The target is a GyrI-like small molecule binding domain-containing protein. The site spans helices and neighbouring loops, where a patch of tyrosine and methionine side chains is ringed by positively charged lysines and arginines.

Target sequence: MTIDYKKTQKDLYQPKLSPSIIDVPEMVFIMVDGYGDPNTSAEYQSAVEILYGLSYSIKMSKKNGDRPEGYFDYVVPPLEGLWWHRDGSVISDIFDKAQFAWTSMIRQPEFVTSEVFDSLKGVLAKKKPELDLSLARLEKFTEGLCAQILHIGSYDDEPATMAMLERFIAQIGMQPDFTKKRRHHEVYLNDPRKTAPEKLKTVIRYPIRRKED

The starting design is a 63-residue minibinder that meets this site mainly through its second and third helices.

Starting sequence: QSSSKLSSEELQELLDEFKAAKNEEEGAEVFEKMLDMLANGQMSFDQFLEIMEEAEDEDDDDQ

Computed backbone of the complex, before any changes:
């Protein structure tokens, strides 16, 4: 049986169009940090290649005699991103994308230990020496209390959806909790190469806290 | 790198090799072949992703 997190954890990956609260548990991610406009940056393209190259190398590590301890079959989870401005401020103008800073990441199943990760990183490095795999790290990340909303449409249409999420957060007596560890978060649910922009699905997630805090 | 290094027919042949794999070892051999093709410049990264994503979608109808 193959585990697909999009189907087994629908609260995380299939939120409704109306905004909602979620307490996001600890997950394991492969992460790559960088800067610049995701649409034109070779750095971002390289990060995505690193993330998928490693993720599929781990998935395909089930070969006889080489199977990691605790391995189970799974679908590679969606690409995710954390976003902010280079000065640390909150994203407020998506058209000034040259000033974006980001962490691109793909969730990994819990059997992926540092030993498994380092081993498969070494294997991939031999096959694709042009990828700078030193940029990739394995990290546990507990995002915690958040508000989220499903965005359907192009990435350029997100400001209207973000405004809806911000209004919801205020209406429930809370506020965004953006810090160095708690960022604007997106989960990219489908492949922009195969999906018309108006049909793209993106989870937009904000960390939140009570206003009294 | 060129984004269209393999023909549509060649991409389909690789996907068909995944579908024809009788066990995990045969599937891993196809994957190793694809990694070699990436290393040699015979396959673009976009083509690699297309095959891997389509192989995962075999038993899963996603709308």
């Amino acid at each position: 049986m193959t585990i697909d997190y999009k189907k087994t954890q629908k609260d995380l990956y299939q939120p409704k169009l109306s905004p909602s609260i979620i307490d996001v548990p600890e997950m394991v991610f492969i992460m790559v940090d960088g800067y610049g406009d995701p649409n034109t940056s070779a750095e971002y393209q390289s990060a995505v290649e690193i993330l998928y190259g490693l993720s599929y190398s781990i998935k395909m590590s089930k070969k006889n005699g080489d199977r990691p301890e605790g391995y189970f079959d799974y679908v590679v989870p969606p690409l995710e991103g954390l976003w902010w401005h280079r000065d640390g401020s909150v994203i407020s103008d998506i058209f000034d994308k040259a000033q974006f800073a980001w962490t691109s990441m793909i969730r990994q199943p819990e059997f992926v230990t540092s030993e498994v990760f380092d081993s498969l990183k070494g294997v991939l490095a031999k096959k694709k020496p042009e990828l700078d795999l030193s940029l990739a790290r394995l990290e546990k990340f507990t995002e915690g209390l958040c508000a989220q909303i499903l965005h359907i449409g192009s990435y350029d249409d997100e400001p209207a959806t973000m405004a809806m999420l911000e209004r919801f957060i205020a209406q429930i007596g809370m506020q965004p909790d953006f810090t160095k560890k708690r960022r604007h978060h997106e989960v990219y649910l489908n492949d922009p190469r195969k999906t018309a922009p108006e049909k793209l699905k993106t989870v937009i997630r904000y960390p939140i806290r009570r206003k009294e805090d | 790198q060129s984004s269209s290094k393999l023909s549509s027919e060649e991409l389909q042949e690789l996907l068909d090799e995944f579908k024809a794999a009788k066990n995990e070892e045969e599937g891993a051999e196809v994957f190793e072949k694809m990694l070699d093709m990436l290393a040699n410049g015979q396959m673009s990264f976009d083509q690699f992703l297309e095959i891997m994503e389509e192989a995962e979608d075999e038993d899963d109808d996603d709308q």

Each round makes a few swaps in the current lead, the best design up to that point. All structures and outcomes come from comparing computed models, and none has been measured.

Round 1 makes three swaps in helix 2, F31K, L38D and A39Q, and predicted affinity decreases sharply. In the starting binder, Phe31 rests on the target's Tyr56, Ser57 and Met60, while Leu38 and Ala39 lie against target Lys128 and Lys127. The variant cannot be placed reliably, so its contacts are unknown. Trading an aromatic ring for a positive charge beside so many lysines is a likely cause, though the swaps are not tested separately.

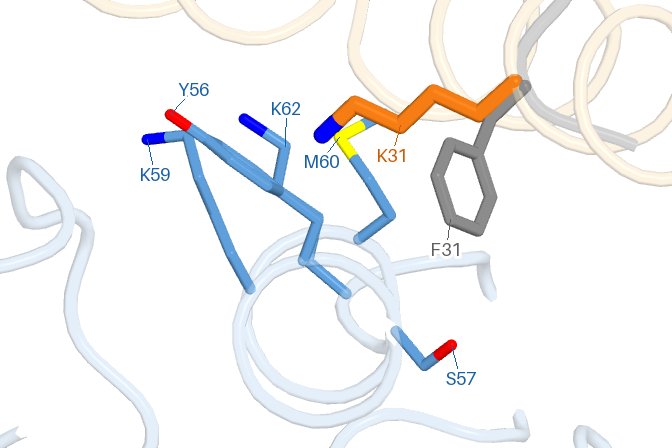
F31K overlaid on the earlier pose near target Tyr56, Ser57 and Met60, with the old side chain gray, the new one orange and target residues blue. Only one of the repeated predictions is pictured each time, with dashes for its possible hydrogen bonds; the discussion ignores those that don't recur across predictions.

Round 2 tries L49E and E54W in helix 3, and the variant is predicted to bind far worse. Binder Leu49 normally covers target Tyr52 and Tyr56, and binder Glu54 forms a salt bridge with target Lys194. No dependable pose emerges, plausibly because a charge lands on the tyrosine rings just as a charge pair is removed.

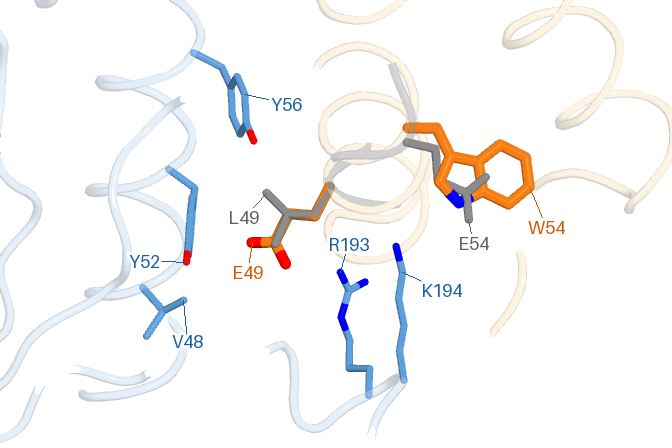
L49E and E54W overlaid on the earlier pose, with target Tyr52, Tyr56 and Lys194.

With E32D, E53Q and D59E in round 3, predicted affinity increases. In helix 3, binder Glu53 pairs with target Arg193 and Lys194 but also sits near the negative Asp191. Neutral glutamine keeps a hydrogen bond to Lys194 and presumably escapes that repulsion. Binder residue 32 moves its salt bridge from target Lys127 to Lys63, and the longer Glu59 reaches target Lys59, where aspartate had no steady partner. Any of these could help, and all three enter the current lead.

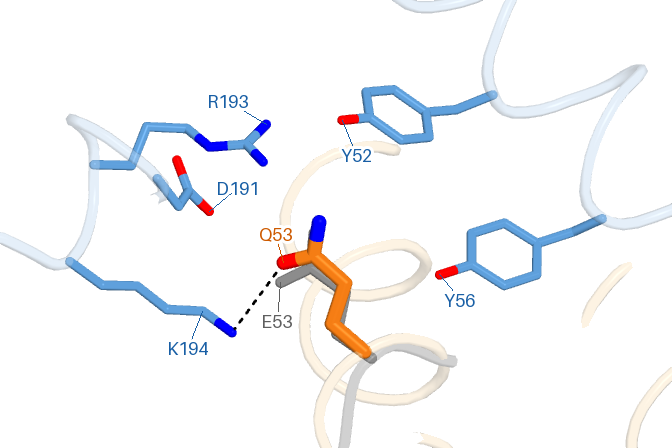
E53Q beside target Asp191, Arg193 and Lys194.

Round 4 brings E24G, D32E and Q53P, a combination predicted to bind worse. Binder Glu24, in helix 2, leans on target Lys62 and pairs with Arg67, whereas glycine only grazes Lys62. Binder Pro53 loses the hydrogen bond to target Lys194, and binder Asp60 parts from target Lys7, while the bridge at position 32 survives. Glycine and proline also tend to destabilize helices, which may add to the cost.

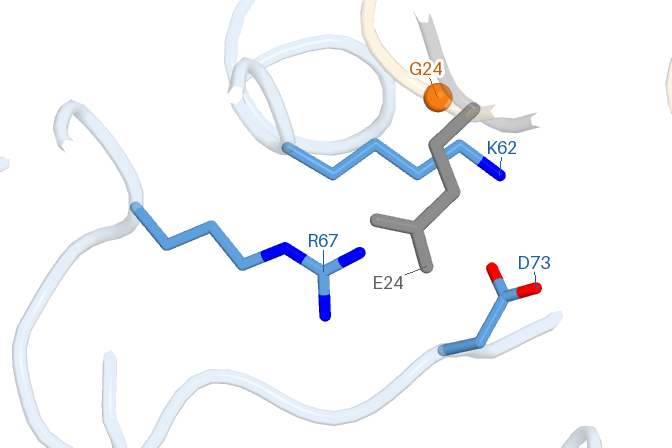
E24G with target Lys62, Arg67 and Asp73.

In round 5, E25L, L35F and F45Y produce a large drop in predicted affinity. In the current lead, Glu25 hardly reaches the target, Leu35 lies along target Lys127, and Phe45 in helix 3 sits against target Glu49 and Tyr52. Extra bulk at those two packed positions may fit poorly, but there is no trustworthy model of the new complex to check this against.

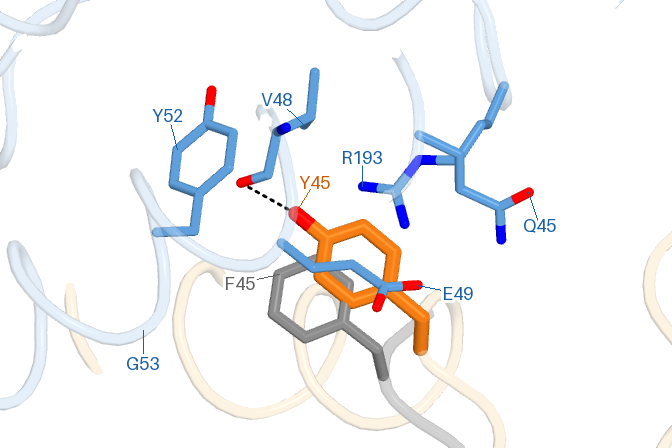
F45Y near target Val48, Glu49 and Tyr52.

Round 6 combines E24D, M52Q and E56M, and is predicted to bind much worse. Binder Met52 ordinarily touches target Tyr56 and Met60. A helical turn away, binder Glu56 pairs with target Lys59 and hydrogen bonds to Tyr56 and the backbone of Val76. The variant's placement is uncertain, but methionine cannot reproduce that polar network, and glutamine is probably a poorer match for the hydrophobic patch.

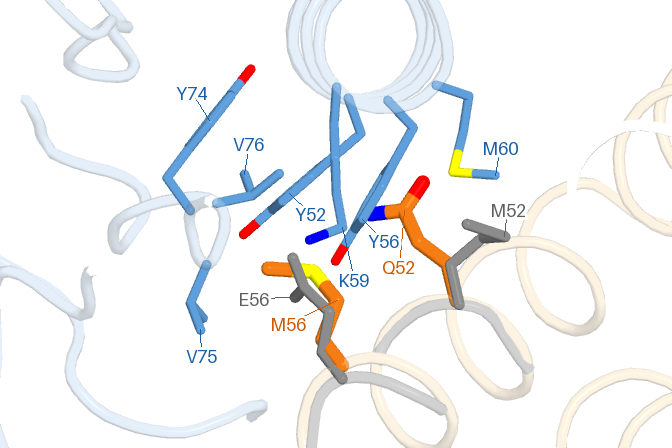
E56M and M52Q overlaid on the earlier pose, with target Tyr56, Lys59, Met60 and Val76.

The swaps in round 7 are E24D, L49D and E50F, and predicted affinity falls steeply. They alter binder residues that contact target Arg67, Tyr52 and Lys194 respectively, and leave no clear binding arrangement. As in round 2, an acid replaces binder Leu49, suggesting that target Tyr52 prefers a nonpolar neighbour there.

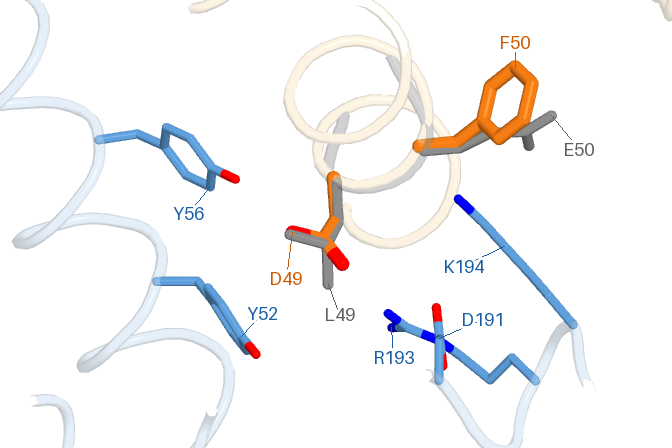
L49D and E50F overlaid on the earlier pose, with target Tyr52, Tyr56 and Lys194.

Round 8 pairs A28D with F45Y, and this design is also predicted to bind far worse. Before the swaps, binder Ala28 in helix 2 sits against target Lys63, and binder Phe45 against target Glu49 and Tyr52. The new contacts cannot be trusted. Tyrosine's added hydroxyl may be hard to accommodate, although aspartate, a poor helix former, could equally be responsible.

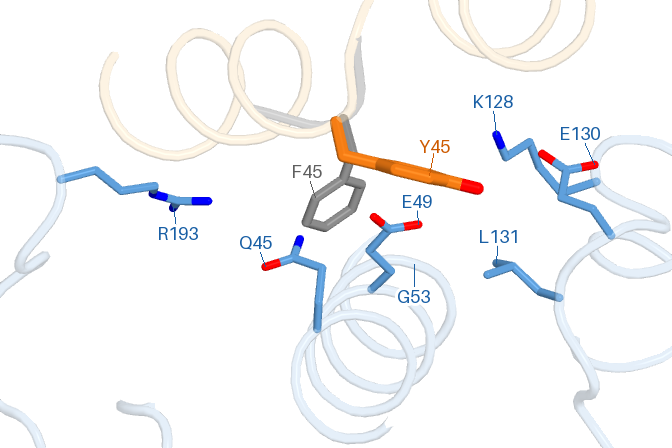
F45Y overlaid on the earlier pose, with target Glu49, Gly53 and Lys128.

Round 9 introduces A28E, D46A and Q53A. Predicted affinity decreases greatly. Binder Glu28 gains hydrogen bonds to the backbone of target Lys62 and Lys63, but the two alanines in helix 3 give up a salt bridge to target Arg193 and a hydrogen bond to Lys194. Letting go of that target loop may outweigh the new bonds.

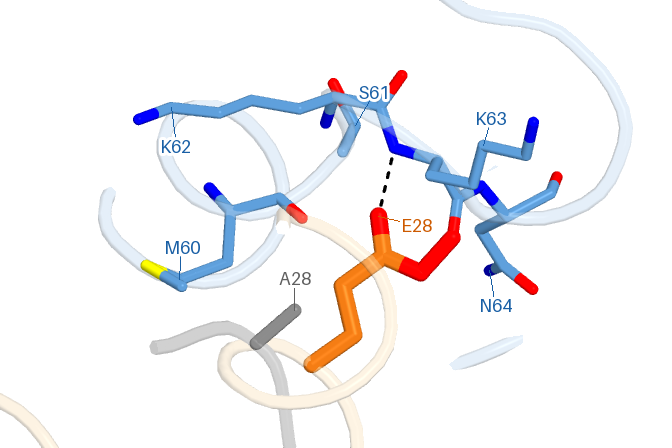
A28E with target Lys62, Lys63 and Asn64.

Round 10 tests A28F and F48W, and the result is predicted to bind better. Where binder Ala28 touched only target Lys63, phenylalanine also reaches Met60. In helix 3, binder Trp48 spans target Tyr52 and Tyr56, while the old ring met only Tyr56. Broader coverage of the hydrophobic patch is a reasonable explanation, and both swaps join the current lead.

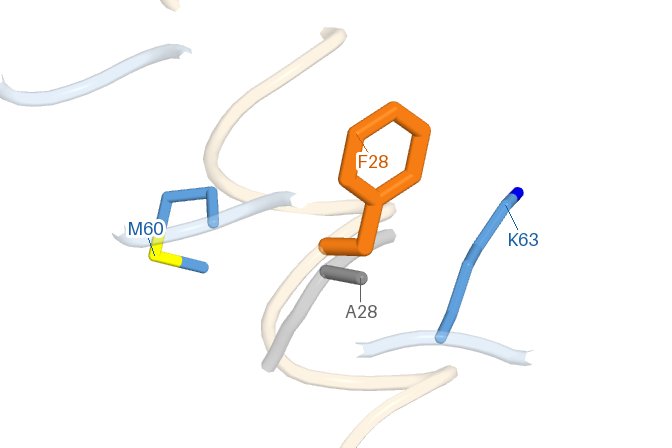
A28F beside target Met60 and Lys63.

After S8P, L38T and E56D in round 11, predicted affinity increases again. Binder Thr38 replaces leucine's packing against target Lys128 with a hydrogen bond. Binder Asp56, though shorter than glutamate, keeps the polar links to target Tyr56, Lys59 and Val76. Position 8, in helix 1, has no steady contact before or after. Elsewhere, binder Phe18 gains contact with target Met60 and binder Leu35 with target Leu124 and Lys128, while binder Glu59 loses its salt bridge. The helices may be settling more snugly, and all three swaps are kept.

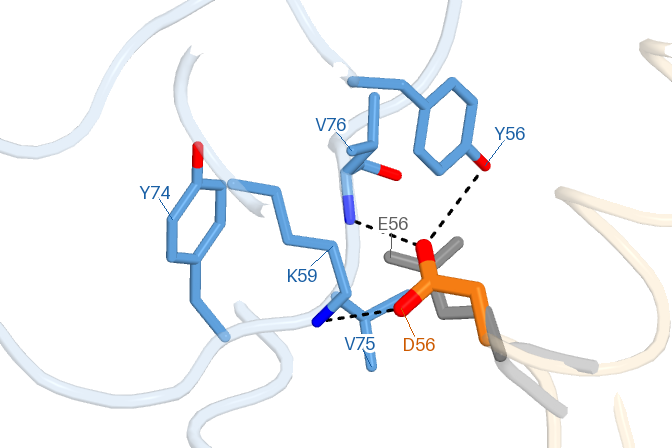
E56D with target Tyr56, Lys59, Val75 and Val76.

Round 12 applies F28W, A39L and F45Y, giving a variant predicted to bind much worse. In the current lead, Phe28 lies on target Lys63, Ala39 skims target Lys127, Lys128 and Glu130, and Phe45 meets target Val48, Glu49 and Tyr52. All three side chains grow, so crowding is plausible, but the modelled pose is too uncertain to show it.

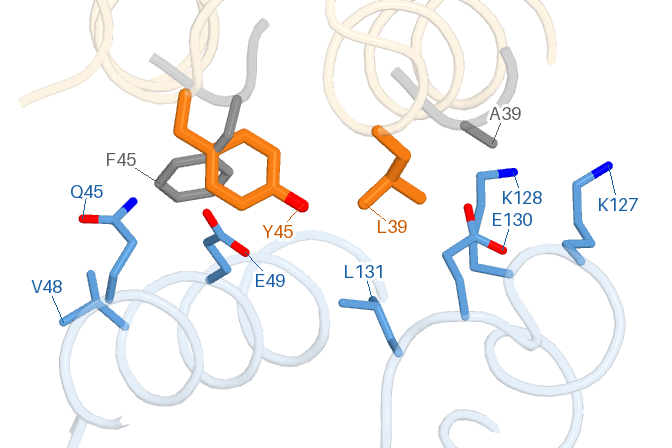
F45Y and A39L near target Val48, Glu49, Lys127 and Lys128.

For round 13 the swaps are E24P, F28L and Q53R, and predicted affinity decreases. Binder Pro24 still touches target Lys62 and Lys63 but loses the salt bridge to Arg67, and binder Leu28 stays on Lys63. Binder Gln53 by now makes only glancing contacts, whereas arginine bonds to target Tyr52 and pairs with Asp191, at the price of approaching the positive Arg193. That repulsion and the lost bridge may outweigh the gains.

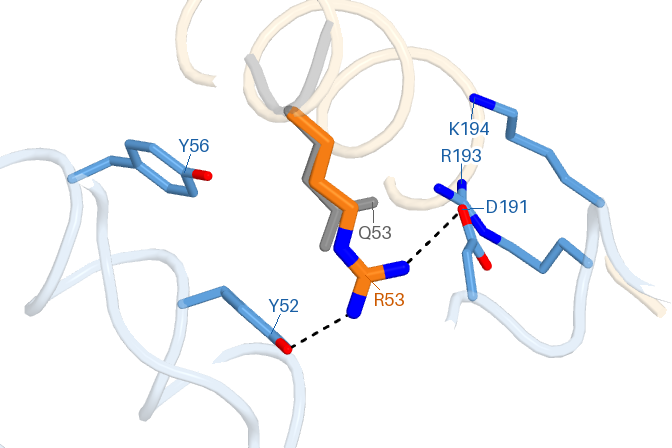
Q53R among target Tyr52, Asp191 and Arg193.

Round 14, with S2A and I51V, leaves predicted affinity essentially unchanged. Neither binder position, one in the opening loop and one in helix 3, holds a steady target contact with either side chain. Binder Asp60 picks up a salt bridge to target Lys7 but also nears the like-charged Asp4. The current lead stays as it is.

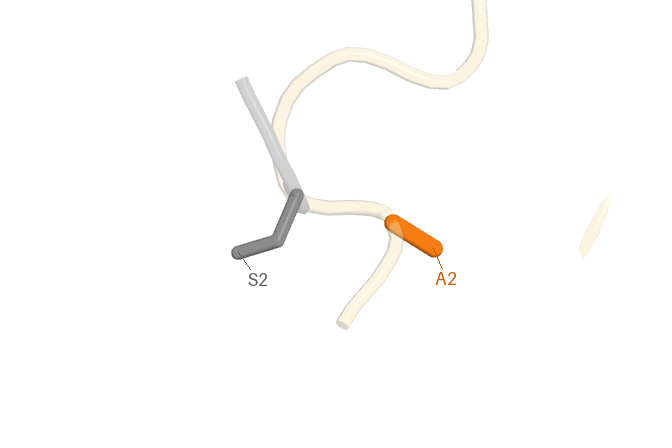
S2A on the binder, with no target residue close enough to draw.

Round 15 makes L35Y and D56V, and the design is predicted to bind far worse. The binder adopts a different pose. Its Tyr35 leaves target Leu124 and Lys127 for Glu49, Glu130 and Leu131, keeping Lys128. Its Val56 touches the target tyrosines and makes a backbone hydrogen bond with Val76, but loses the salt bridge to Lys59 and the hydrogen bond to Tyr56. Either the missing acid or the bulkier ring could drive the shift.

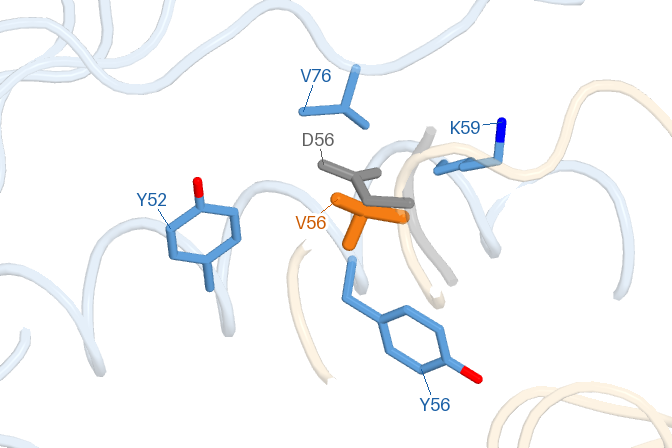
D56V with the old binder overlaid on the new pose, near target Tyr52, Tyr56, Lys59 and Val76.

The best design overall is the one from round 11, carrying S8P, A28F, E32D, L38T, F48W, E53Q, E56D and D59E. It is predicted to bind far better than the start, and its interface is modelled with confidence.

Final sequence: QSSSKLSPEELQELLDEFKAAKNEEEGFEVFDKMLDMTANGQMSFDQWLEIMQEADDEEDDDQ

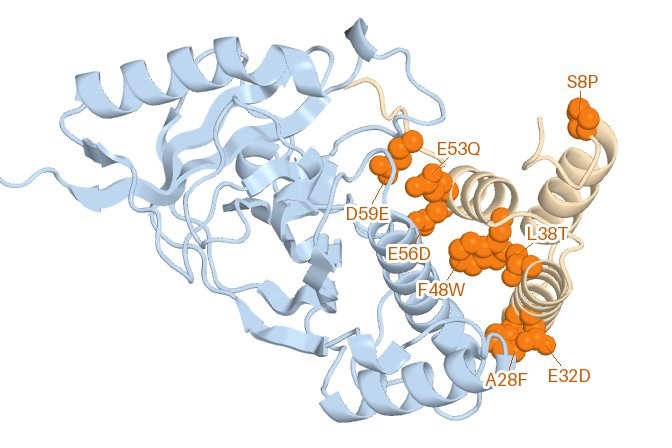
The whole final complex, with the target pale blue, the binder pale orange and side chains that differ from the start as orange spheres.

The predictions favor a binder that covers the target's Tyr52, Tyr56 and Met60 with aromatic and other nonpolar side chains. Binder Phe18, Phe31, Phe45, Trp48, Leu49 and Met52 do that job, with Phe28 and Leu35 extending the packing onto nearby target lysines. Around this core, they favor acids facing the positive rim: binder Glu24 with target Arg67, binder Asp32 and Asp36 with target Lys127, and binder Asp46 with target Arg193. Binder position 56 suits an acid of either length, tying together target Tyr56, Lys59 and the Val76 backbone. Neutral polar side chains fit at binder positions 38 and 53, the latter facing mixed charges.

Because the swaps always come in groups, the warnings about single positions are inferences. The predictions disfavor designs that put charge at binder positions 31 or 49, remove the acids at 24, 46 or 56, or place glycine or proline in the two main contacting helices. Extra bulk also needs care, since every design with tyrosine at 45 or an aromatic ring at 35 is predicted to bind far worse.